Reshaping an antibody Fv against a BrnT family toxin

The target was a bacterial toxin of the BrnT family. The site considered here spanned strands, helices and loops, and included aromatic and aliphatic side chains as well as the protein's C-terminal end.

Target sequence: MEFEWSEEMRLSTLEVRGIDFVDMQDLFDGRLVLTYDSPRGAEQRWITIGKIDGKFYAVVWTVRIDRIRIISARRARHGEEGRYRMLYD

Starting antibody Fv: VH: EVQLVQSGAEVKKPGSSVKVSCKASGGRFIIHPYSWVRQAPGQGLEWMGVILLLFDRINYAQKFQGRVTITADESTSTAYMELSSLRSEDTAVYYCARSSSASATGYFEYWGQGTLVTVSS VL: NFMLTQPHSVSESPGKTVTISCTRSSGSILKGFVQWYQQRPGSAPTTVIYENNKRPSGVPDRFSGSIDSSSNSASLTISGLKTEDEADYYCQSVEPRKQVQVFGGGTKLTVL

In silico complex, binder last:
């Protein structure tokens, strides 16, 4: 699977939140995740909730041609983590 | 509109293999999981497995583990199911189905027309 | 590793209401969403209920779904029965950790 992002956004997210888009690719490696529709205007977007090294993250993404474009990344909210645990634990 | 078009009916001998194709059109192929479901004559629906290209995940029903292989060709938007070591009990209509969401837990929103595979000596 | 059990057949007259049950053998029915599919002879299945009680676009509101956690079951209810509703009906749910799908055995609905 090929990924893309704004390098400016990647560096900003890493500096501000300590989250690197490069590491968020792990959510697409076949591990258990939750994925929701997250539309914004005309562009269809998704949000994926998953666990990396014991921590829960939320990644907003879209598809451009045949690539996953990572738009933003953050720590998962308490309710998002709770739903994941309810379904998978 | 989304359409799933499957390959034609096949007649196979016991011990051989069959590979059924499912060409998707009218949507984004890599986003959705594709499942294979079979139905023997006069019997119910039986889930065989799923491929989730976007998440690099393939799951098989335990009954078919070791005999079924599910693959996909992104460049042709085609999913495949291959069933090996065929027996007469494998005579069935084989369906492909596309899930409604990127989640493997979504419902089967679109179905192919079905492919009859007959296994006889 | 669970099964979904449905009655083999049900029948009812046009204009009446029928309910088809779907009972989960182990683990809670709440653990995964329940879907319902309609299959007419010679056709691929189509979805009539998803996520326990939601209808896809184009499915009439006389189709409804419900969950009863005390009996560990789901139900499909069809009110105002029409002869066109005569079909096989399957429930389906998932084991979420292994992401394995399970179909019920199917119910043949006859509209007399």
């Amino acid at each position: 699977m090929e990924f893309e992002w704004s390098e400016e956004m990647r560096l900003s997210t890493l500096e501000v939140r300590g989250i690197d888009f490069v590491d968020m690719q792990d959510l697409f490696d076949g591990r258990l995740v939750l994925t929701y529709d997250s539309p914004r205007g005309a562009e269809q977007r998704w949000i994926t909730i998953g666990k990396i090294d014991g921590k829960f993250y939320a990644v907003v993404w879209t598809v451009r041609i045949d690539r996953i474009r990572i738009i933003s990344a953050r720590r998962a909210r308490h309710g998002e983590e709770g739903r994941y645990r309810m379904l998978y634990d | 509109e989304v359409q799933l078009v499957q390959s034609g009916a096949e007649v196979k001998k016991p011990g051989s293999s069959v590979k059924v194709s499912c060409k998707a059109s009218g949507g984004r192929f890599i986003i959705h999981p594709y499942s294979w479901v079979r139905q023997a004559p006069g019997q119910g629906l039986e889930w065989m497995g799923v491929i989730l290209l976007l998440f690099d995940r393939i799951n098989y029903a335990q009954k078919f583990q070791g005999r079924v292989t599910i693959t996909a060709d992104e460049s042709t938007s085609t999913a495949y199911m291959e069933l090996s070591s065929l027996r007469s009990e494998d005579t069935a209509v084989y369906y492909c189905a596309r899930s409604s969401s990127a989640s493997a837990t979504g419902y089967f929103e679109y179905w192919g027309q079905g492919t009859l595979v007959t296994v006889s000596s | 590793n669970f099964m979904l059990t449905q009655p083999h057949s049900v029948s009812e007259s046009p204009g009446k209401t029928v309910t088809i049950s779907c009972t989960r053998s182990s683990g809670s029915i709440l653990k995964g969403f329940v879907q319902w599919y309609q299959q007419r002879p010679g056709s691929a299945p189509t979805t009539v209920i998803y996520e326990n009680n939601k209808r896809p676009s184009g499915v009439p509101d006389r189709f409804s779904g419900s969950i009863d956690s005390s009996s560990n079951s789901a139900s499909l209810t069809i009110s105002g029965l029409k002869t066109e509703d005569e079909a096989d009906y399957y429930c389906q749910s998932v084991e979420p950790r292994k992401q394995v799908q399970v179909f019920g055995g199917g119910t043949k609905l006859t509209v007399l």

All structures and binding outcomes described here were computational estimates, and none was measured. Binder residues carry the prefix HC for the heavy chain or LC for the light chain, and residues without a prefix belong to the target. Numbering runs sequentially along each chain and follows no antibody scheme. Each step made two substitutions in the incumbent, the best design up to that point.

Step 1 made HC R28→H in CDR-H1 and HC R57→G in CDR-H2. The starting design could not be placed reliably on the target, so the contacts of its residues were unknown. Predicted binding was about unchanged, and the start remained the incumbent. In the variant, HC H28 lay against W46, while HC G57 found no consistent partner. Giving up both positive charges apparently brought no net benefit.

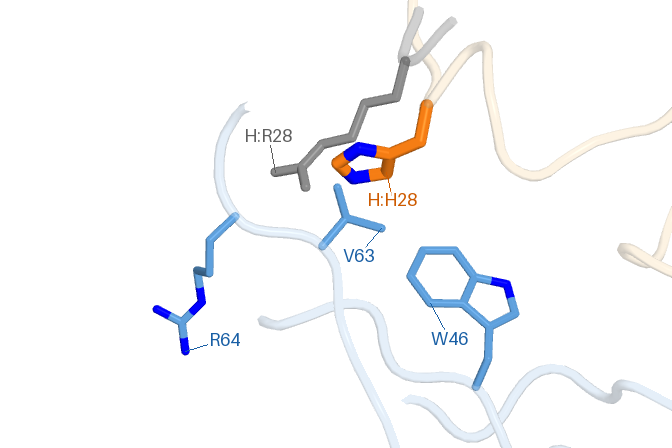
HC R28→H is shown with target W46, V63 and R64, with the old side chain in gray, the new one in orange and the target's residues in blue. Only one of the repeated predictions is pictured each time, with dashes for its possible hydrogen bonds; the description keeps to bonds found in a majority of the models.

Step 2 put two acidic side chains into CDR-H2 with HC L53→D and HC F55→D. The pair was computed to be unfavorable and was dropped. No dependable binding geometry emerged, although aspartate is costly to bury and may have been a poor substitute for this loop's hydrophobic residues.

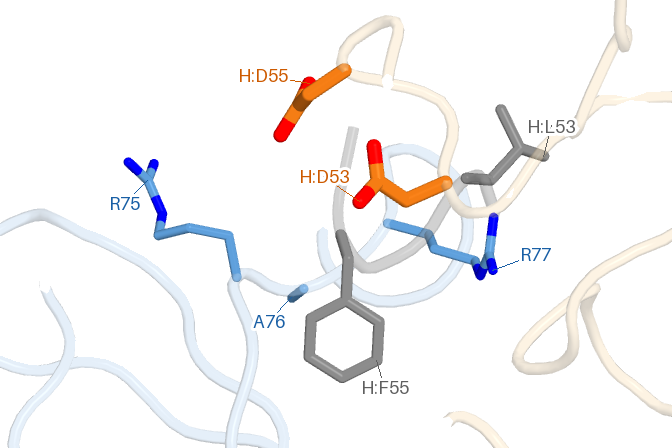
HC L53→D and HC F55→D are shown near target R75, A76 and R77, with the old binder overlaid on the new pose.

Step 3 replaced two prolines, with HC P33→A in CDR-H1 and LC P96→A in CDR-L3. The result was a predicted loss relative to the start, and the placement stayed uncertain. Proline restricts the backbone, so the alanines may have loosened the loops.

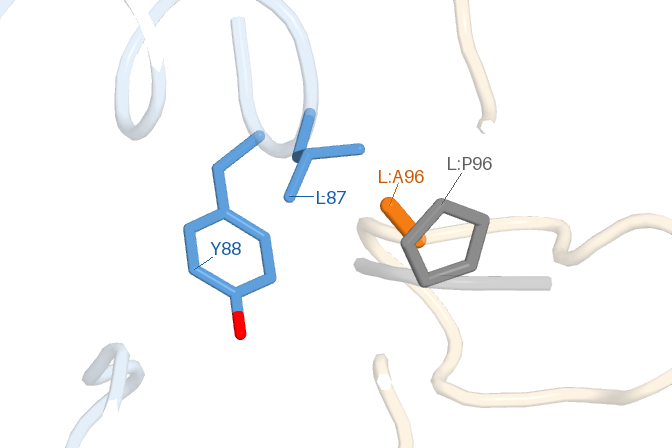
LC P96→A appears beside target L87 and Y88.

Step 4 combined HC I31→L in CDR-H1 with LC K31→R in CDR-L1, preserving the hydrophobicity of one position and the charge of the other. This variant was expected to be a weaker binder than the start. There were no trustworthy contacts to explain why.

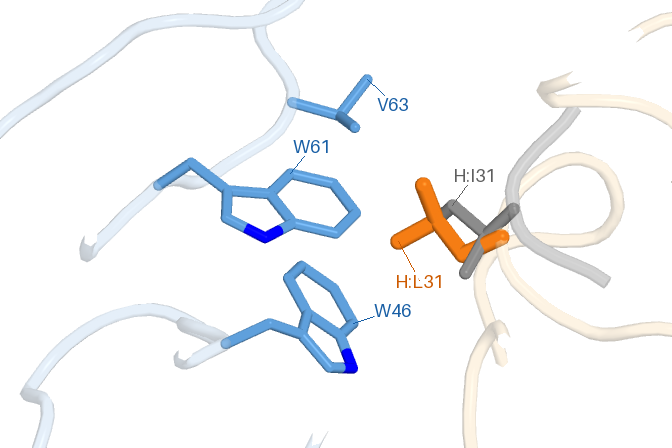
HC I31→L is drawn with target W46, W61 and V63.

Step 5 returned to CDR-H2, where HC L53→I moved a side-chain branch point and HC R57→Q removed a charge. Together they were expected to hurt binding. The complex was again poorly defined, which left the cause open.

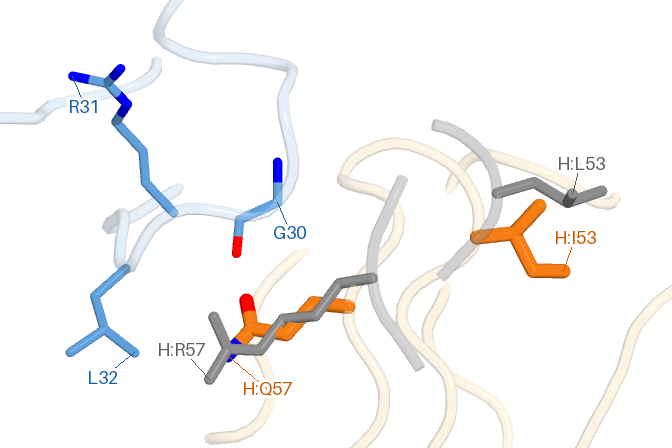
HC L53→I and HC R57→Q are shown with target G30, R31 and L32.

Step 6 paired LC K31→R with LC Q99→W, which put a bulky aromatic ring into CDR-L3. A predicted loss followed, so the start was retained. The variant had no reliable orientation on the target from which to judge either side chain.

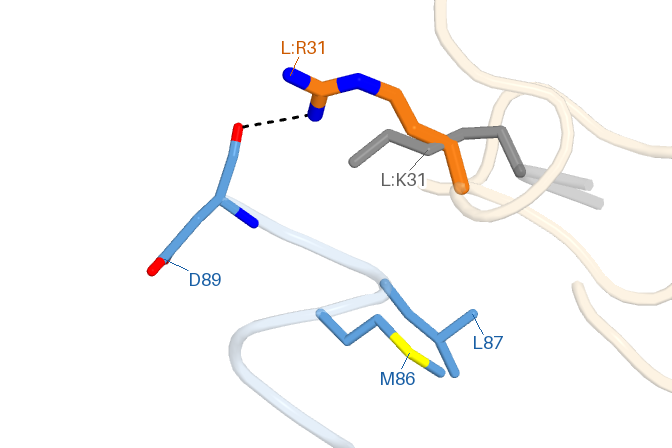
LC K31→R appears with target M86, L87 and D89.

Step 7 introduced HC A102→P in CDR-H3 and LC L30→I in CDR-L1. The pair was computed to be favorable, and this design became the incumbent. The Fv now took a well-defined position, with HC P102 resting against W46 and W61, while LC I30 only grazed M86 and L87. Proline's ring sits well against tryptophan and may also have stiffened the loop, although its effect was not separated from that of the isoleucine.

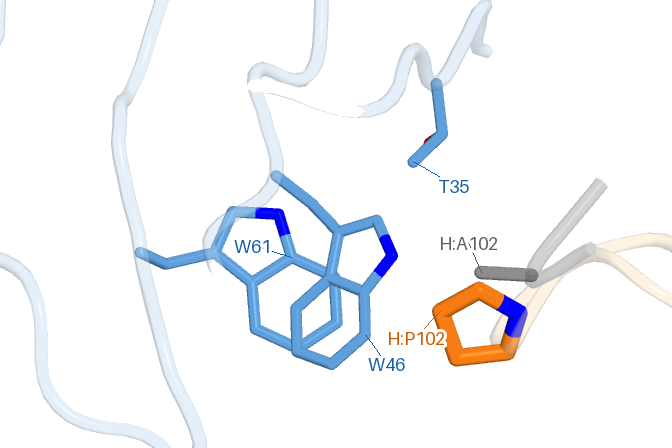
HC A102→P is shown with target T35, W46 and W61.

Step 8 changed CDR-H3 through HC S103→F and HC F108→L. The serine had only brushed T35, and the outgoing phenylalanine had made no lasting contact. This was a predicted gain, and both substitutions were carried forward. HC F103 packed against F28, V33, T35 and W61, while HC L108 had no regular partner. Elsewhere, LC K31 gained a hydrogen bond to the M86 backbone and stopped packing against D89. Covering a largely hydrophobic patch that serine could hardly reach was the likeliest explanation, though the leucine could have contributed indirectly.

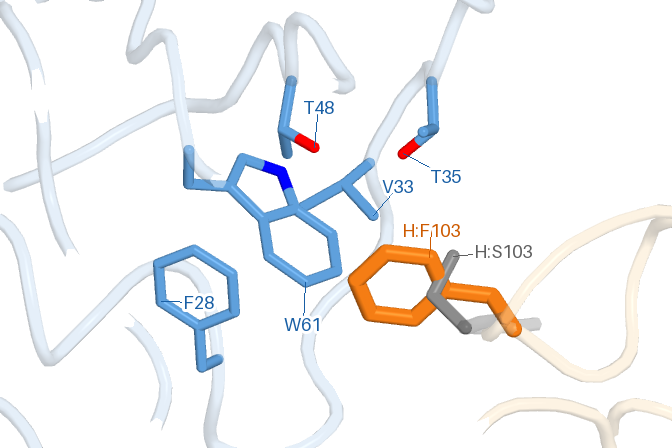
HC S103→F is drawn among target F28, V33, T35, T48 and W61.

Step 9 combined HC F103→S with LC K31→R. The phenylalanine had covered F28, V33, T35 and W61, and the lysine had hydrogen-bonded to the backbone of M86 and D89. The changes were expected to hurt, and neither was kept. HC S103 made only marginal contact with T35, LC R31 bonded to the D89 backbone alone, and LC F33 came away from L87. Uncovering the hydrophobic patch probably mattered, mirroring the previous step.

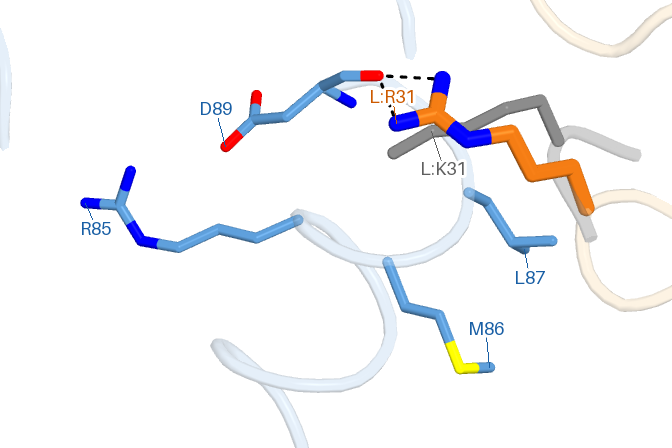
LC K31→R is shown beside target R85, M86, L87 and D89.

Step 10 made HC I31→L and, in CDR-H2, HC L54→F. The isoleucine had lain against W46 and V63, and the original leucine against W61 and V63. The variant was expected to be a much weaker binder than the incumbent. It could no longer be positioned with confidence. Both substitutions stayed hydrophobic, which suggested that side-chain shape and size mattered around V63.

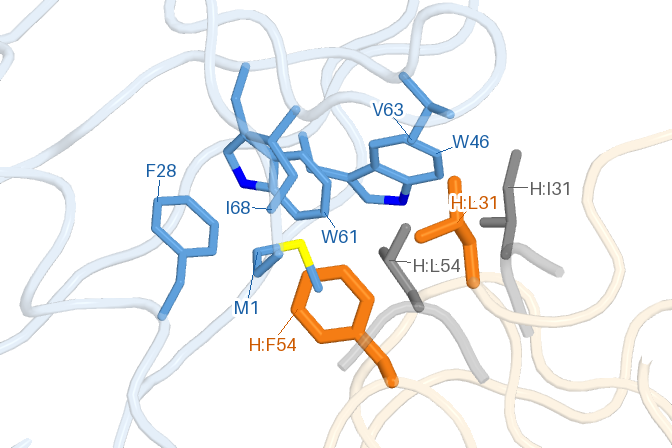
HC I31→L and HC L54→F appear with target M1, F28, W46, W61, V63 and I68.

Step 11 altered neighboring residues with HC P102→V and HC F103→S. The proline had touched W46 and W61, and the phenylalanine F28, V33, T35 and W61. The combination was computed to be unfavorable and was set aside. HC V102 met T35 and W46 but not W61, HC S103 held no stable contact, and the Fv shifted. HC L54 now reached I68, while HC F55 touched V33 and formed a backbone-to-backbone hydrogen bond with G30. Meanwhile LC K31 lost its bond to D89, and LC F33 left L87. The added CDR-H2 contacts apparently could not make up for those surrendered.

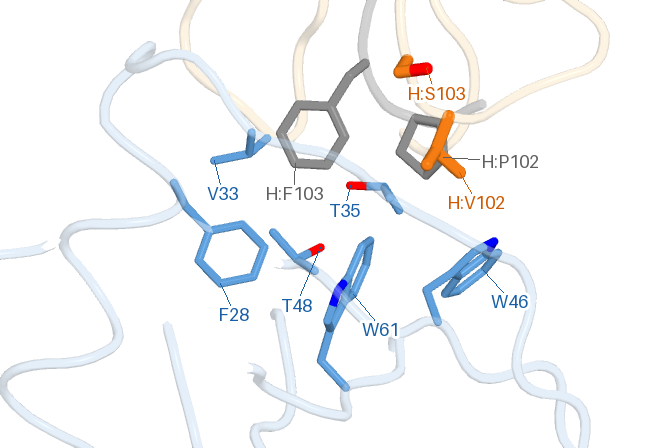
HC P102→V and HC F103→S are shown with target F28, V33, T35, W46, T48 and W61.

Step 12 introduced HC F55→L, where the ring had touched F28, and HC P102→L, where the proline had met both tryptophans. The predicted loss was large, and the incumbent stayed. No reliable binding arrangement remained. Flexible leucines may have been unable to reproduce the packing of the two rings, but their separate costs were unknown.

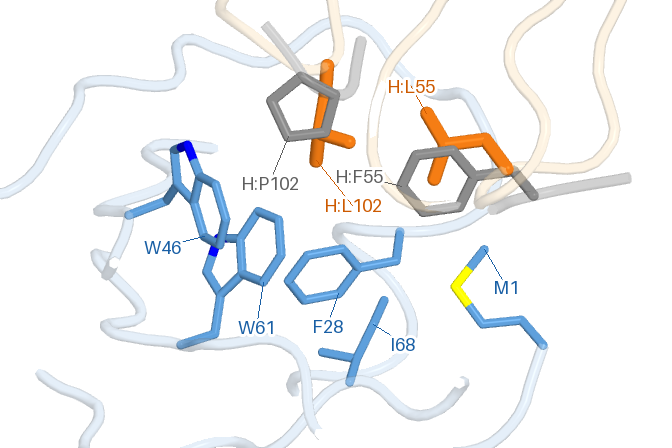
HC F55→L and HC P102→L are drawn with target M1, F28, W46, W61 and I68.

Step 13 shrank two side chains with HC I31→S and LC P96→A. The isoleucine had contacted W46 and V63, and the proline Y88. This pair was expected to hurt binding greatly and was discarded. LC A96 still met Y88, but HC S31 merely skimmed V63, and the unchanged HC F103 lost F28 and W61. One reading was that HC I31 supplied hydrophobic bulk that also helped seat CDR-H3.

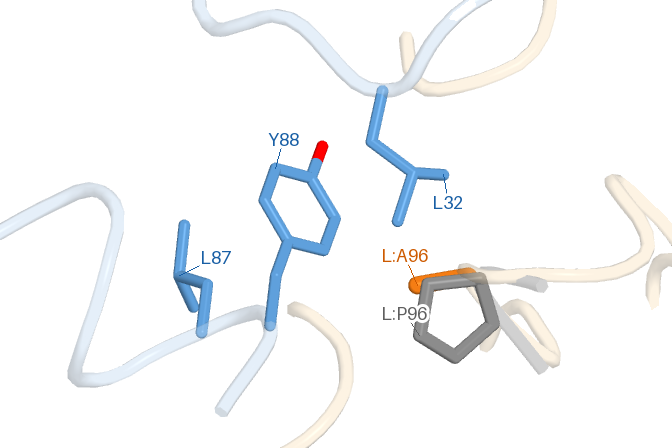
LC P96→A is shown near target L32, L87 and Y88.

Step 14 joined HC I31→L, at the contact with W46 and V63, to HC F103→Y, which added a hydroxyl to the ring lying on F28, V33, T35 and W61. It was a predicted loss against the incumbent. HC L31 kept both partners, whereas HC Y103 kept only V33 and T35. LC R97 gained packing with Y88, but HC I30 lost D66 and LC F33 lost L87. The hydroxyl may have been too polar or too bulky for the position the phenyl ring had occupied.

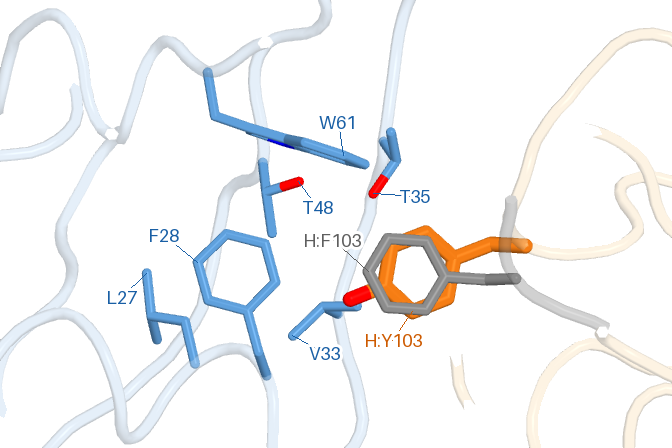
HC F103→Y appears among target L27, F28, V33, T35, T48 and W61.

Step 15 tested HC F103→H on the same patch, alongside LC G32→W in CDR-L1, where glycine had scarcely reached L87. The result was computed to be strongly unfavorable, and neither substitution was retained. HC H103 touched V33 and T35 and hydrogen-bonded to the latter, but missed F28 and W61. LC W32 lay against L87 and Y88. These new interactions were seemingly outweighed, perhaps because histidine covered the patch poorly or because replacing glycine strained the loop.

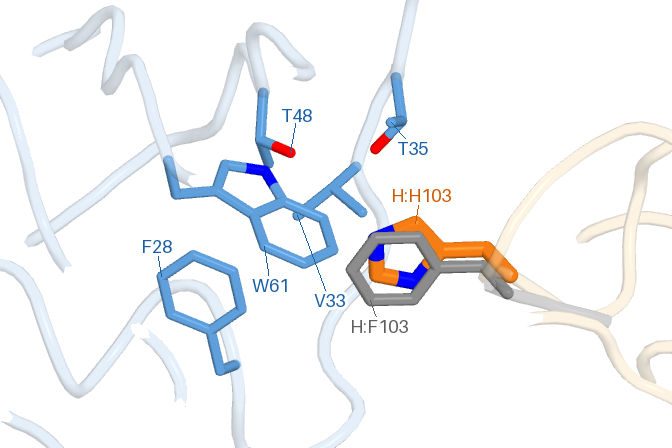
HC F103→H is drawn with target F28, V33, T35, T48 and W61.

Step 16 made HC F55→Y at the contact with F28, and LC G32→L at the glancing contact with L87. A large predicted loss left the incumbent in place. The modelled complex became too uncertain to show a cause. A hydroxyl near a nonpolar surface and a side chain in place of glycine were both plausible liabilities.

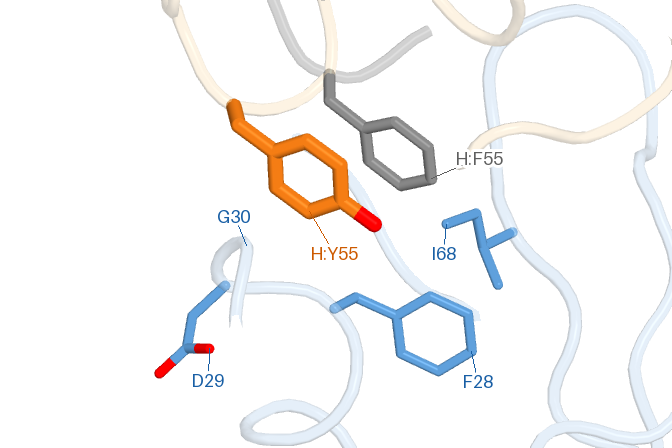
HC F55→Y is shown with target F28, D29, G30 and I68.

Step 17 combined HC S101→L in CDR-H3 with LC K31→R. The serine had lacked a consistent partner, while the lysine had bonded to the backbone of M86 and D89. This design was expected to be a stronger binder and became the incumbent. HC L101 packed against T35, and LC R31 hydrogen-bonded to the backbone of R85 as well as M86 and D89. Leucine probably extended the nonpolar contact, and arginine's several donors may have suited the backbone oxygens at the helix end. The same arginine had accompanied predicted losses in steps 4, 6 and 9, however, so it could not be called favorable by itself.

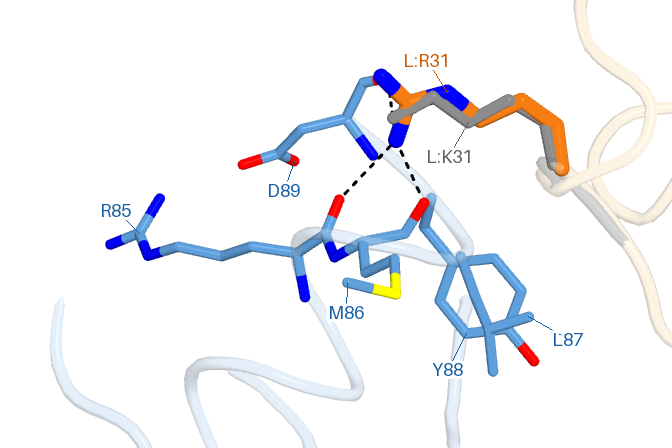
LC K31→R appears beside target R85, M86, L87, Y88 and D89.

Step 18 added opposite charges with HC T105→D in CDR-H3 and LC Q101→K in CDR-L3. Neither original residue had touched the target consistently. The pair was expected to help and was kept. HC D105 lightly brushed V33 and Y88, and LC K101 made no persistent contact, so the contacts did not explain the predicted gain.

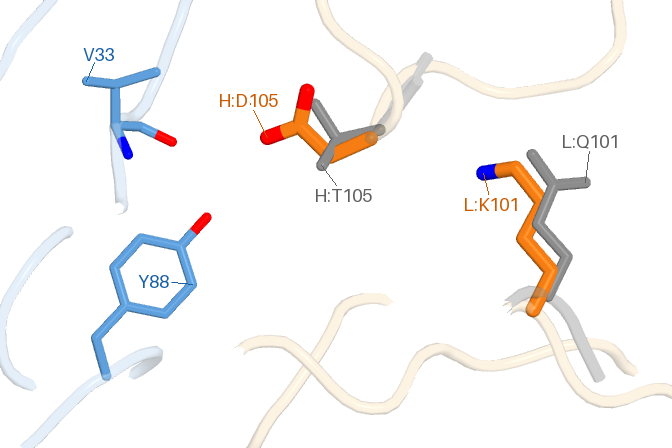
HC T105→D and LC Q101→K are shown with target V33 and Y88.

The design from step 18 was the best overall, with a confidently modelled interface and a large predicted gain over the start. It carried HC S101→L, HC A102→P, HC S103→F, HC T105→D, HC F108→L, LC L30→I, LC K31→R and LC Q101→K.

Final sequence: VH: EVQLVQSGAEVKKPGSSVKVSCKASGGRFIIHPYSWVRQAPGQGLEWMGVILLLFDRINYAQKFQGRVTITADESTSTAYMELSSLRSEDTAVYYCARSSLPFADGYLEYWGQGTLVTVSS VL: NFMLTQPHSVSESPGKTVTISCTRSSGSIIRGFVQWYQQRPGSAPTTVIYENNKRPSGVPDRFSGSIDSSSNSASLTISGLKTEDEADYYCQSVEPRKQVKVFGGGTKLTVL

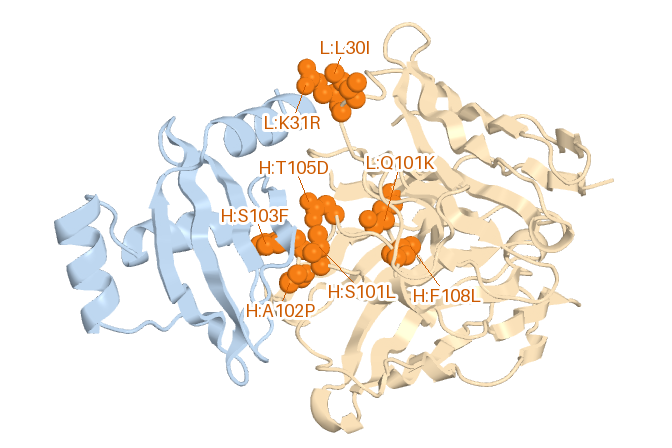
The whole final complex is shown with the target in pale blue, the binder in pale orange and the side chains that differ from the start as orange spheres.

The predictions favored a hydrophobic center built on CDR-H3: a rigid HC P102 against W46 and W61, the plain phenyl ring of HC F103 across F28, V33, T35, T48 and W61, and an aliphatic HC L101 on T35. Around it they favored keeping the original nonpolar residues, with HC I31 on W46 and V63, HC L54 on W61 and V63, and HC F55 on M1, F28 and I68. On the light chain, LC F33 covered L34 and L87, and LC P96 met Y88. Arginines supplied hydrogen bonds to the target's backbone, HC R28 at V63 and I65, LC R31 at R85, M86 and D89, and LC R97 at Y88.

Because substitutions came in pairs, the preferences of single positions remained inferences. With that limit, the predictions argued against small or more polar replacements for HC F103, open-chain replacements for HC P102, reshaping HC I31, HC L54 or HC F55, putting aspartates into the hydrophobic stretch of CDR-H2, and adding bulk at LC G32. They favored closely fitted nonpolar side chains over the target's aromatic patch, bordered by hydrogen-bond donors that reached its backbone.